Substitutions in a nanobody against a Streptomyces methionine ABC transporter ATP-binding protein

The target was the methionine ABC transporter ATP-binding protein from Streptomyces.

Target sequence: MLSADPKAVRSLLTRYASLRIAQAERSTPRTTKELADVSRRLCAMTGATDVRDAIERADALLSAARRMGTKTACGDDCVSRAA

Starting nanobody sequence: QLQLVESGGGLVQPGGSLRLSCAASGFSFSDYYMAWVRQPHGKGLEYIATIILEEDPKWYSDSVKGRFTISRDNAKNTLYLQMNSLKPEDTAMYYCAKTTLYSILYGGEPYKGQGTQVTVSS

Modelled complex:
Amino acid sequence: MLSADPKAVRSLLTRYASLRIAQAERSTPRTTKELADVSRRLCAMTGATDVRDAIERADALLSAARRMGTKTACGDDCVSRAA
Amino acid sequence: QLQLVESGGGLVQPGGSLRLSCAASGFSFSDYYMAWVRQPHGKGLEYIATIILEEDPKWYSDSVKGRFTISRDNAKNTLYLQMNSLKPEDTAMYYCAKTTLYSILYGGEPYKGQGTQVTVSS
Repeated sequence: MLSADPKAVRSLLTRYASLRIAQAERSTPRTTKELADVSRRLCAMTGATDVRDAIERADALLSAARRMGTKTACGDDCVSRAA
Repeated sequence: QLQLVESGGGLVQPGGSLRLSCAASGFSFSDYYMAWVRQPHGKGLEYIATIILEEDPKWYSDSVKGRFTISRDNAKNTLYLQMNSLKPEDTAMYYCAKTTLYSILYGGEPYKGQGTQVTVSS
């Protein structure tokens, strides 16, 4: 339910990308607020302290999930690279 | 064998049009963000158009907005770039790219094909 489920991470990352595109076309207070909310959720889900780091961790998690990591869950690449 | 093969480049006069194609293989095309990047001779890579997983959300750089259109056909694993009103400054090697959101936002290097040359000159 919680956490770094790859499907949840993908959905949130895609939402972020869509909002950035919408803001680039037409910046509004609503898109700014929605971006801030999605940014907080990405940080929470990935354990990052800022959205740039969160996006990097999210991309890495999704890459690991696609390779079907042999002994490590997709979360390992995001949180326990050392594993 | 992940491959991106670009085609459709060539020599064209200013004001002309070209349509670039990119045949993708070796990965689940519909699951990835795709982009066109270009590299003028002796310069760095520039992201010029991106398309996320769905066709409607598209981003364009200011240098090409209104003139270029990115599209994808997931059934054919093909990415397209329609380039209209071409200018000499559009002269560059054009690459199809499989990318990530981080690379798009923060300037990382994507996986790209070998490219197709576009030359806009009278």

All structures and binding effects described here were predicted by computation, not measured in experiments.

The first variant carried P110F, at a binder proline that had no consistent contact with the target. Predicted recognition improved over the starting design. The phenylalanine found no steady partner either, but the binder shifted, bringing its P57 against target I21 and its Y106 against target I55. The benefit may therefore have been indirect. This variant became the incumbent, the best design so far and the basis for further substitutions.

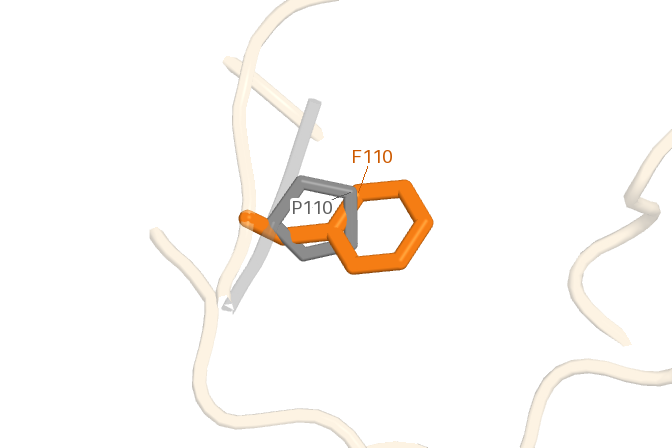
P110F, with no target residue near enough to draw; close-ups show the old side chain in gray, the new one in orange and target residues in blue. Here and below, any dashes link polar atoms that lie close in one sampled model; only those that persist from model to model count as bonds in the text.

L105D replaced a binder leucine that rested against target Y16 and R20. Predicted association was strongly disfavored relative to the incumbent. The variant could not be placed reliably on the target. Although aspartate can pair with arginine, this site probably needed the nonpolar surface of leucine.

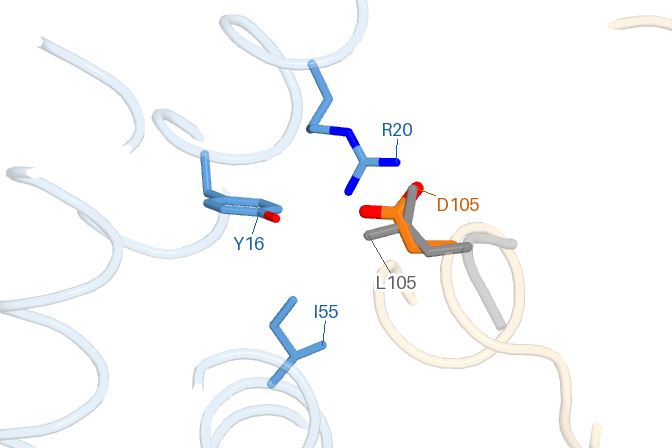
L105D laid onto the earlier design's pose, with target Y16, R20 and I55.

The binder was next altered by P57I, where the proline touched target I21. Its modelled grip stayed about as it was. Isoleucine lay against target S18 instead, and binder Y33 lost contact with target A17. The rearrangement apparently brought no net benefit, and proline was kept.

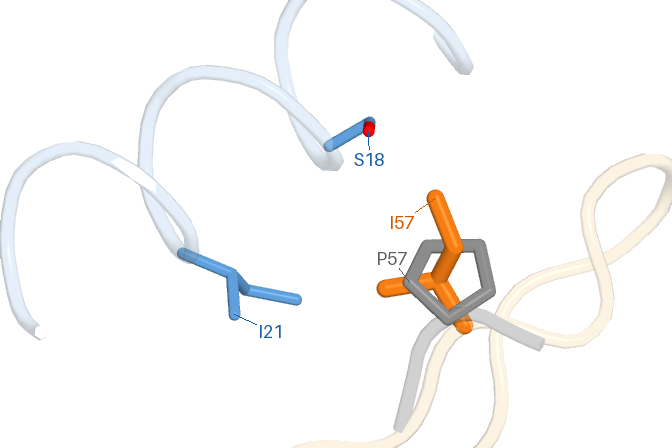
P57I with target S18 and I21, the old binder laid onto the new pose.

Y32Q, I52V, L101I and Y106E came together. Binder Y32 had contacted target R66, and binder I52 target A17, S18 and I21. Binder L101 had met target L13, A17 and I55, and binder Y106 target R52 and I55. The prediction was for greatly weakened binding. No dependable pose emerged. Losing aromatic surface and reshaping the aliphatic side chains could both have spoiled the fit, but no single substitution could be blamed.

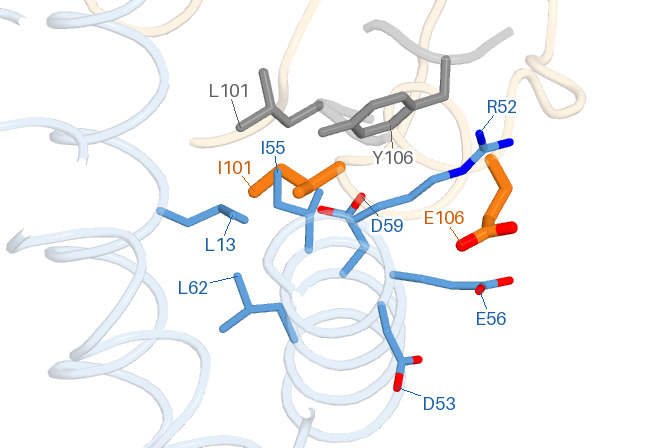
L101I and Y106E laid onto the earlier design's pose, with target residues including L13, R52, I55 and D59.

Y102K changed a binder tyrosine that lay against target R52, I55 and E56, hydrogen-bonded to that arginine, and made a backbone hydrogen bond to target D59. When lysine was introduced, the predicted complex was far weaker. Its geometry was uncertain. Lysine probably could not replace the ring's broad packing surface, and it would have put a positive charge near target R52.

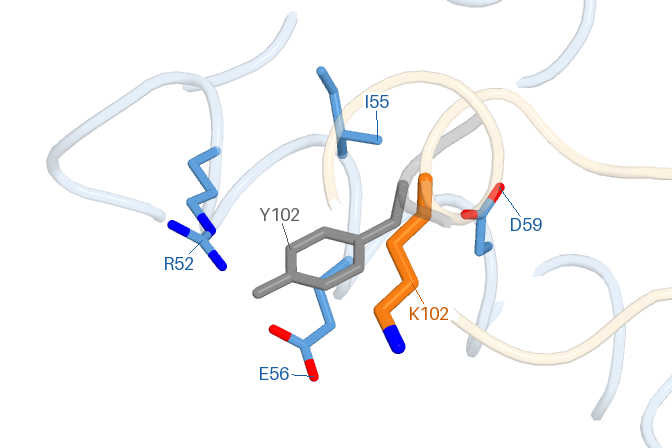
Y102K with target R52, I55, E56 and D59.

Binding was evaluated for K58W, at a binder lysine that only grazed target I21. The substitution hurt predicted binding. No trustworthy placement was obtained, and the faint original contact did not explain the loss, although the bulky ring may have been hard to accommodate.

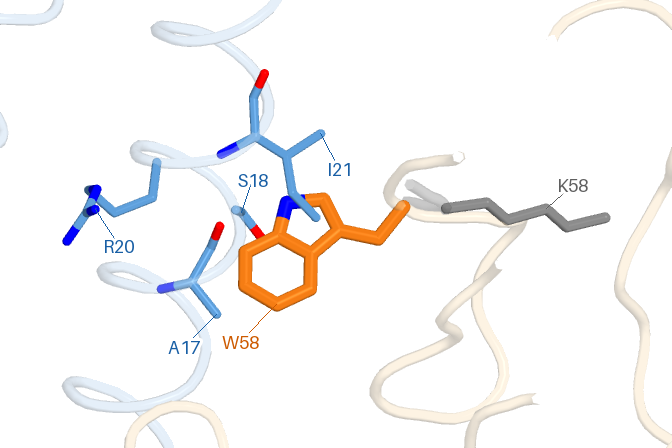
K58W laid onto the earlier design's pose, with target A17, S18, R20 and I21.

The next variant combined Y32R, I52L, L105F and Y106I. Binder Y32 had touched target R66, and binder I52 target A17, S18 and I21. Binder L105 had met target Y16 and R20, and binder Y106 target R52 and I55. Predicted recognition was far poorer than in the incumbent. The binding mode was unresolved. Repulsion between the new arginine and target R66 was one possible cause and altered packing another.

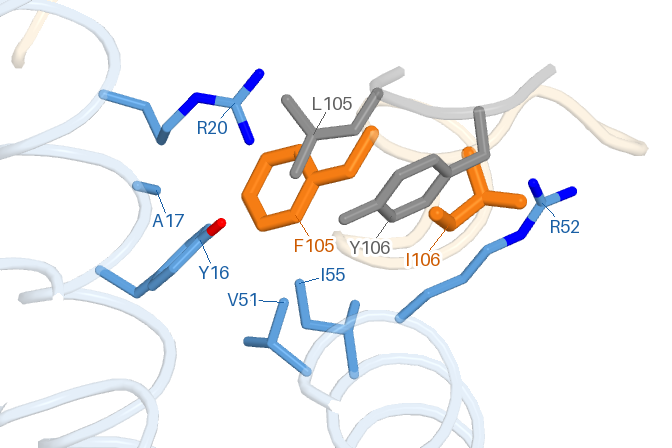
L105F and Y106I laid onto the earlier design's pose, with target residues including Y16, R20, R52 and I55.

L53Q replaced a binder leucine lying against target R10. Computed association was about on par with the incumbent. Glutamine kept the contact, suggesting that it did not require a fully nonpolar side chain. Binder Y32, L105 and Y106 lost their packing with target R66, Y16 and I55, respectively, at no evident net cost. The substitution was not carried forward.

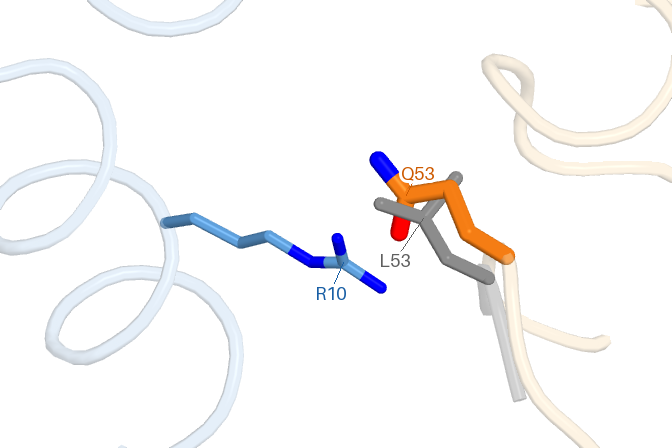
L53Q with target R10, the old binder laid onto the new pose.

The binder was then altered by Y33F, at a tyrosine that hydrogen-bonded to target T14 and touched target A17. Its predicted grip tightened. Phenylalanine kept the alanine contact without the hydrogen bond. The pose shifted, separating binder L101 from target L13 and binder Y106 from target I55. These losses did not explain the gain, but a hydroxyl can cost more to remove from water than its hydrogen bond repays, and that may have applied here. Y33F joined P110F in the incumbent.

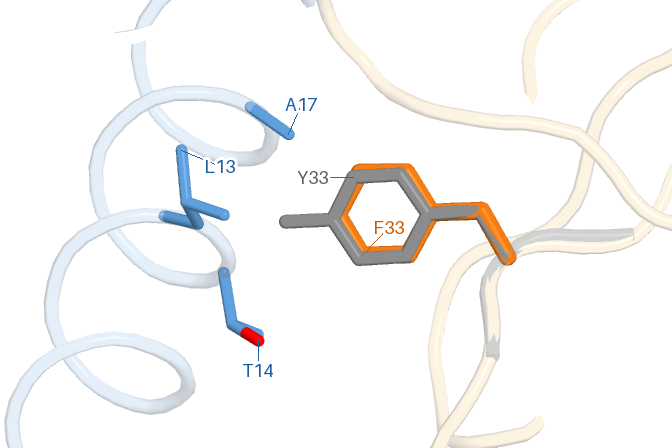
Y33F with target L13, T14 and A17, the old binder laid onto the new pose.

G26Y, D31R, K58L and W59V were made together. Binder G26 had no steady partner, and binder D31 touched target R10. Binder W59 rested on target I21, which binder K58 only brushed. Binding was predicted to be much weakened. In a shifted pose, binder R31 sat near the like-charged target R10, a plausible penalty that was not tested alone. Binder V59 still met target I21, while binder Y26 and L58 had no lasting contacts. Binder L101 regained target L13, but binder F33 lost target A17, and binder P57 lost target S18 and I21.

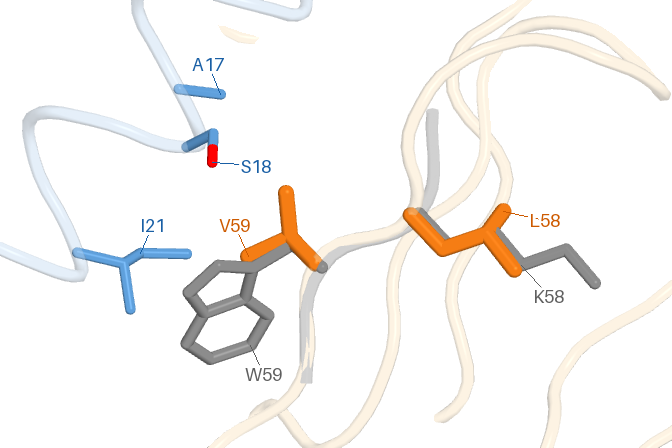
W59V and K58L with target A17, S18 and I21, the old binder laid onto the new pose.

L101E changed a binder leucine that sat among target Y16, A17 and I55, with its backbone hydrogen-bonded to target D59. With glutamate introduced, the modelled complex was far weaker. It had no reliable arrangement. A charge was probably costly in this largely nonpolar site, especially near the acidic target D59.

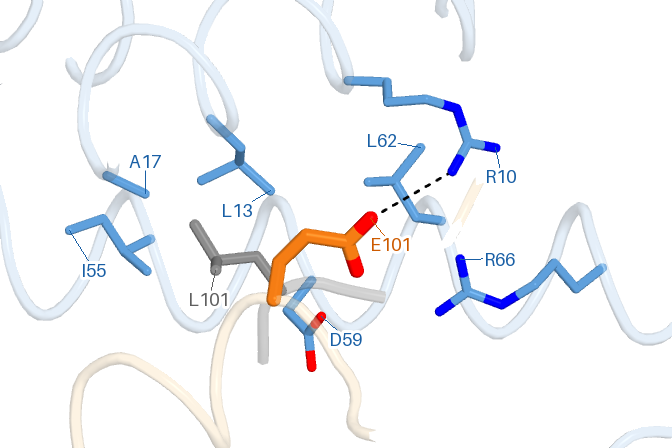
L101E with target residues including L13, A17, I55 and D59.

Binding was next evaluated for S28T, F29V, P57I and I104L together. Binder S28 and F29 had no steady contacts, binder P57 lay against target S18 and I21, and binder I104 skimmed target V79 and S80. The combination helped predicted binding. Of the new residues, only I57 reached the target, lightly touching the proline's former partners. The pose shifted, however. Binder D31 gained a backbone hydrogen bond to target R10, binder Y47 met target A82, and binder I52 met target A17. Better overall seating was a likely explanation, though no substitution could be credited alone. All four were carried into the incumbent.

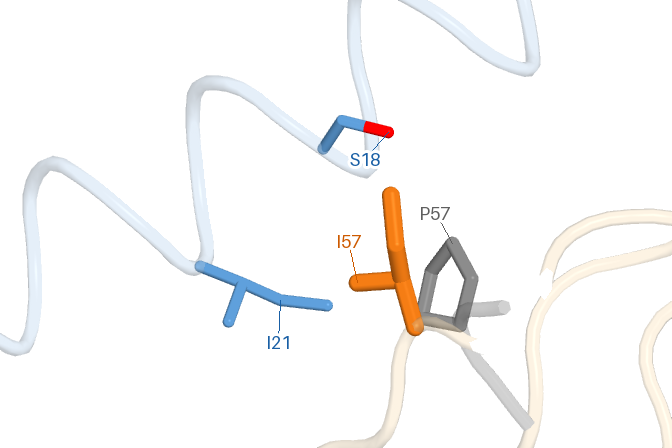
P57I with target S18 and I21.

V29I, E54D, L104I and E109P followed. Binder V29 and L104 lacked steady contacts, binder E54 lay against target R10 in a salt bridge, and binder E109 touched target V79. In this variant, predicted recognition was poorer. The shorter D54 hardly reached the arginine, binder P109 contacted target V79 and R81, and both new isoleucines remained without steady partners. Binder D31 lost its salt bridge to target R66, binder L105 its contact with target Y16, and binder G108 its backbone hydrogen bond with target A82. Lost charge pairing may have contributed, but the effects could not be separated.

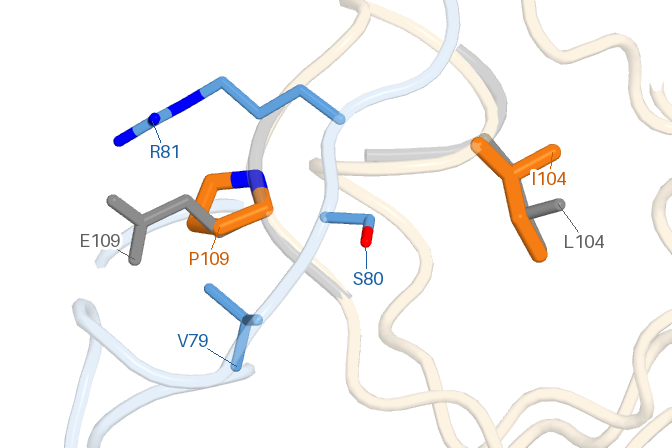
E109P and L104I with target V79, S80 and R81.

I52W replaced a binder isoleucine nestled against target T14, A17 and I21. Predicted association was strongly disfavored relative to the incumbent. Tryptophan kept target A17 and I21 but not T14, while binder F33 lost target A17 and binder L101 lost target Y16. The large ring probably kept neighboring side chains from settling onto the helix.

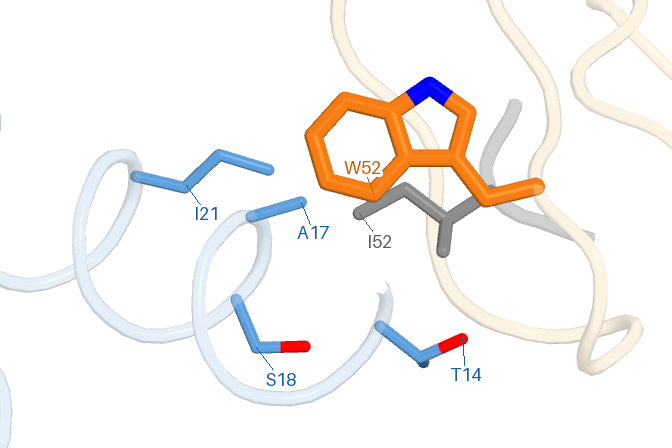
I52W with target T14, A17, S18 and I21.

The binder was altered by L105W, where leucine now touched target Y16. Its computed grip loosened greatly. Tryptophan lay against target R20 and I21 instead, and binder F33, I52 and L53 lost contact with target A17, I21 and T14, respectively. Taken with L105D, this suggested that the site required a suitable size as well as nonpolar character.

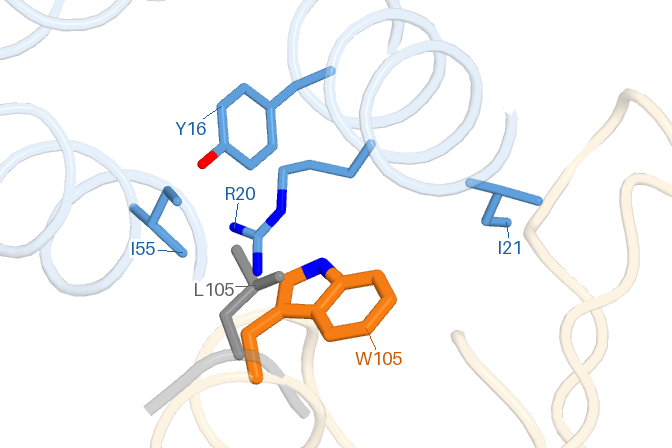
L105W with target Y16, R20, I21 and I55.

L101Y changed the binder leucine that now contacted target L13, Y16, A17 and I55 and made a backbone hydrogen bond to target D59. When tyrosine was introduced, the predicted complex was far weaker. No convincing pose was found. The pocket appeared to suit leucine closely, accepting neither a larger ring nor the earlier charged glutamate.

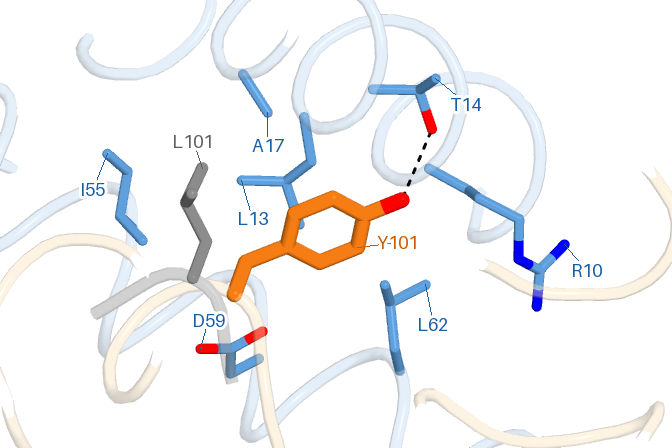
L101Y with target residues including L13, A17, I55 and D59.

Binding was evaluated for L105N, again replacing the binder leucine beside target Y16. It hurt predicted binding severely. Asparagine made only glancing contact with target Y16, R20 and I55. The pose moved, and binder D31 lost its backbone hydrogen bond to target R10 along with its packing and salt bridge with target R66. Because asparagine is fairly close to leucine in size, polarity was the likelier problem.

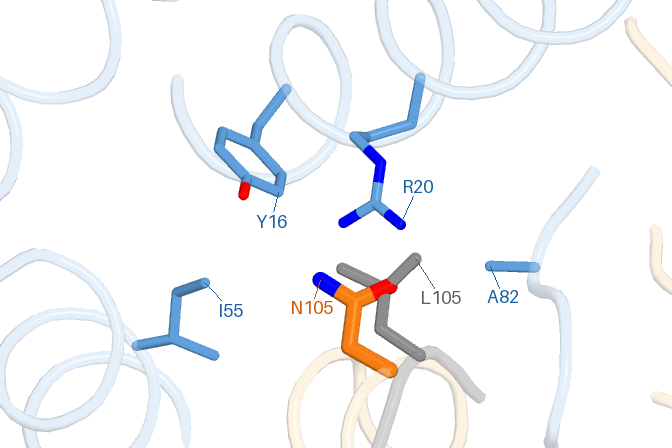
L105N with target Y16, R20, I55 and A82, the old binder laid onto the new pose.

I52L was made alone, at the binder isoleucine contacting target T14, A17 and I21. Predicted recognition was about equal to that of the incumbent. Leucine kept target A17 and I21 and exchanged T14 for S18. Unlike tryptophan, an aliphatic residue of the same size apparently fitted. The incumbent was retained.

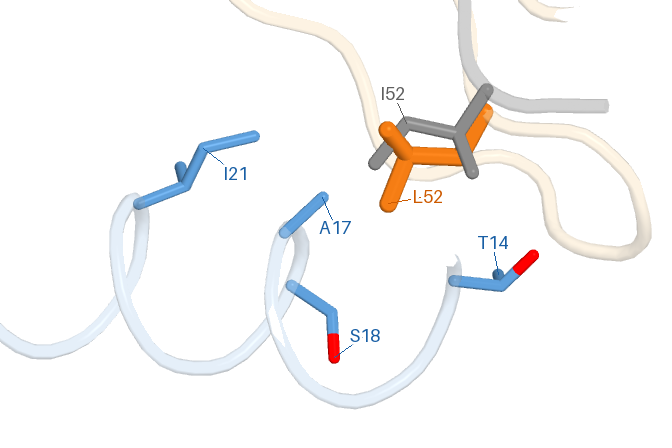
I52L with target T14, A17, S18 and I21.

The best design overall carried S28T, F29V, Y33F, P57I, I104L and P110F. It was predicted to bind far better than the starting nanobody, with moderate confidence in the modelled interface.

Final sequence: QLQLVESGGGLVQPGGSLRLSCAASGFTVSDYFMAWVRQPHGKGLEYIATIILEEDIKWYSDSVKGRFTISRDNAKNTLYLQMNSLKPEDTAMYYCAKTTLYSLLYGGEFYKGQGTQVTVSS

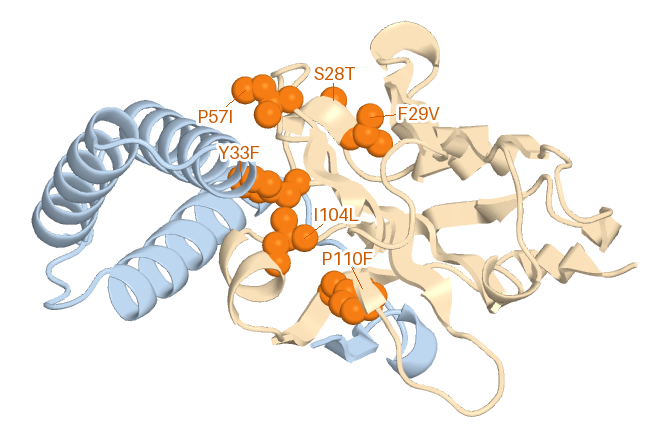
The final complex, with the target in pale blue, the binder in pale orange and the side chains that differ from the start as orange spheres.

The predictions favored closely fitted nonpolar side chains against the target's helices. On the binder, that meant leucine at 101, among target L13, Y16, A17 and I55, and leucine at 105, beside target Y16. Tyrosine suited binder position 102, against target R52, I55 and E56, and the backbones of binder 101 and 102 both hydrogen-bonded to target D59. Near target A17, phenylalanine was preferred to tyrosine at binder position 33, while isoleucine or leucine served at 52.

Around this core, the favored design paired acidic binder D31 and E54 with target R10, and D31 also with target R66, although neither was tested alone. Phenylalanine was favored over proline at binder position 110. In the final model it lay along target S80, R81 and A82, within a stretch from binder G108 to K112 that made backbone hydrogen bonds to the target's C-terminal segment. Binder positions 53 and 57 were more forgiving, accepting glutamine and isoleucine, respectively.

The predictions argued against a negative charge at binder 101 or 105, asparagine at 105, lysine at 102, tyrosine at 101, and tryptophan at 52, 58 or 105. Less certainly, they also disfavored a positive charge facing target R10.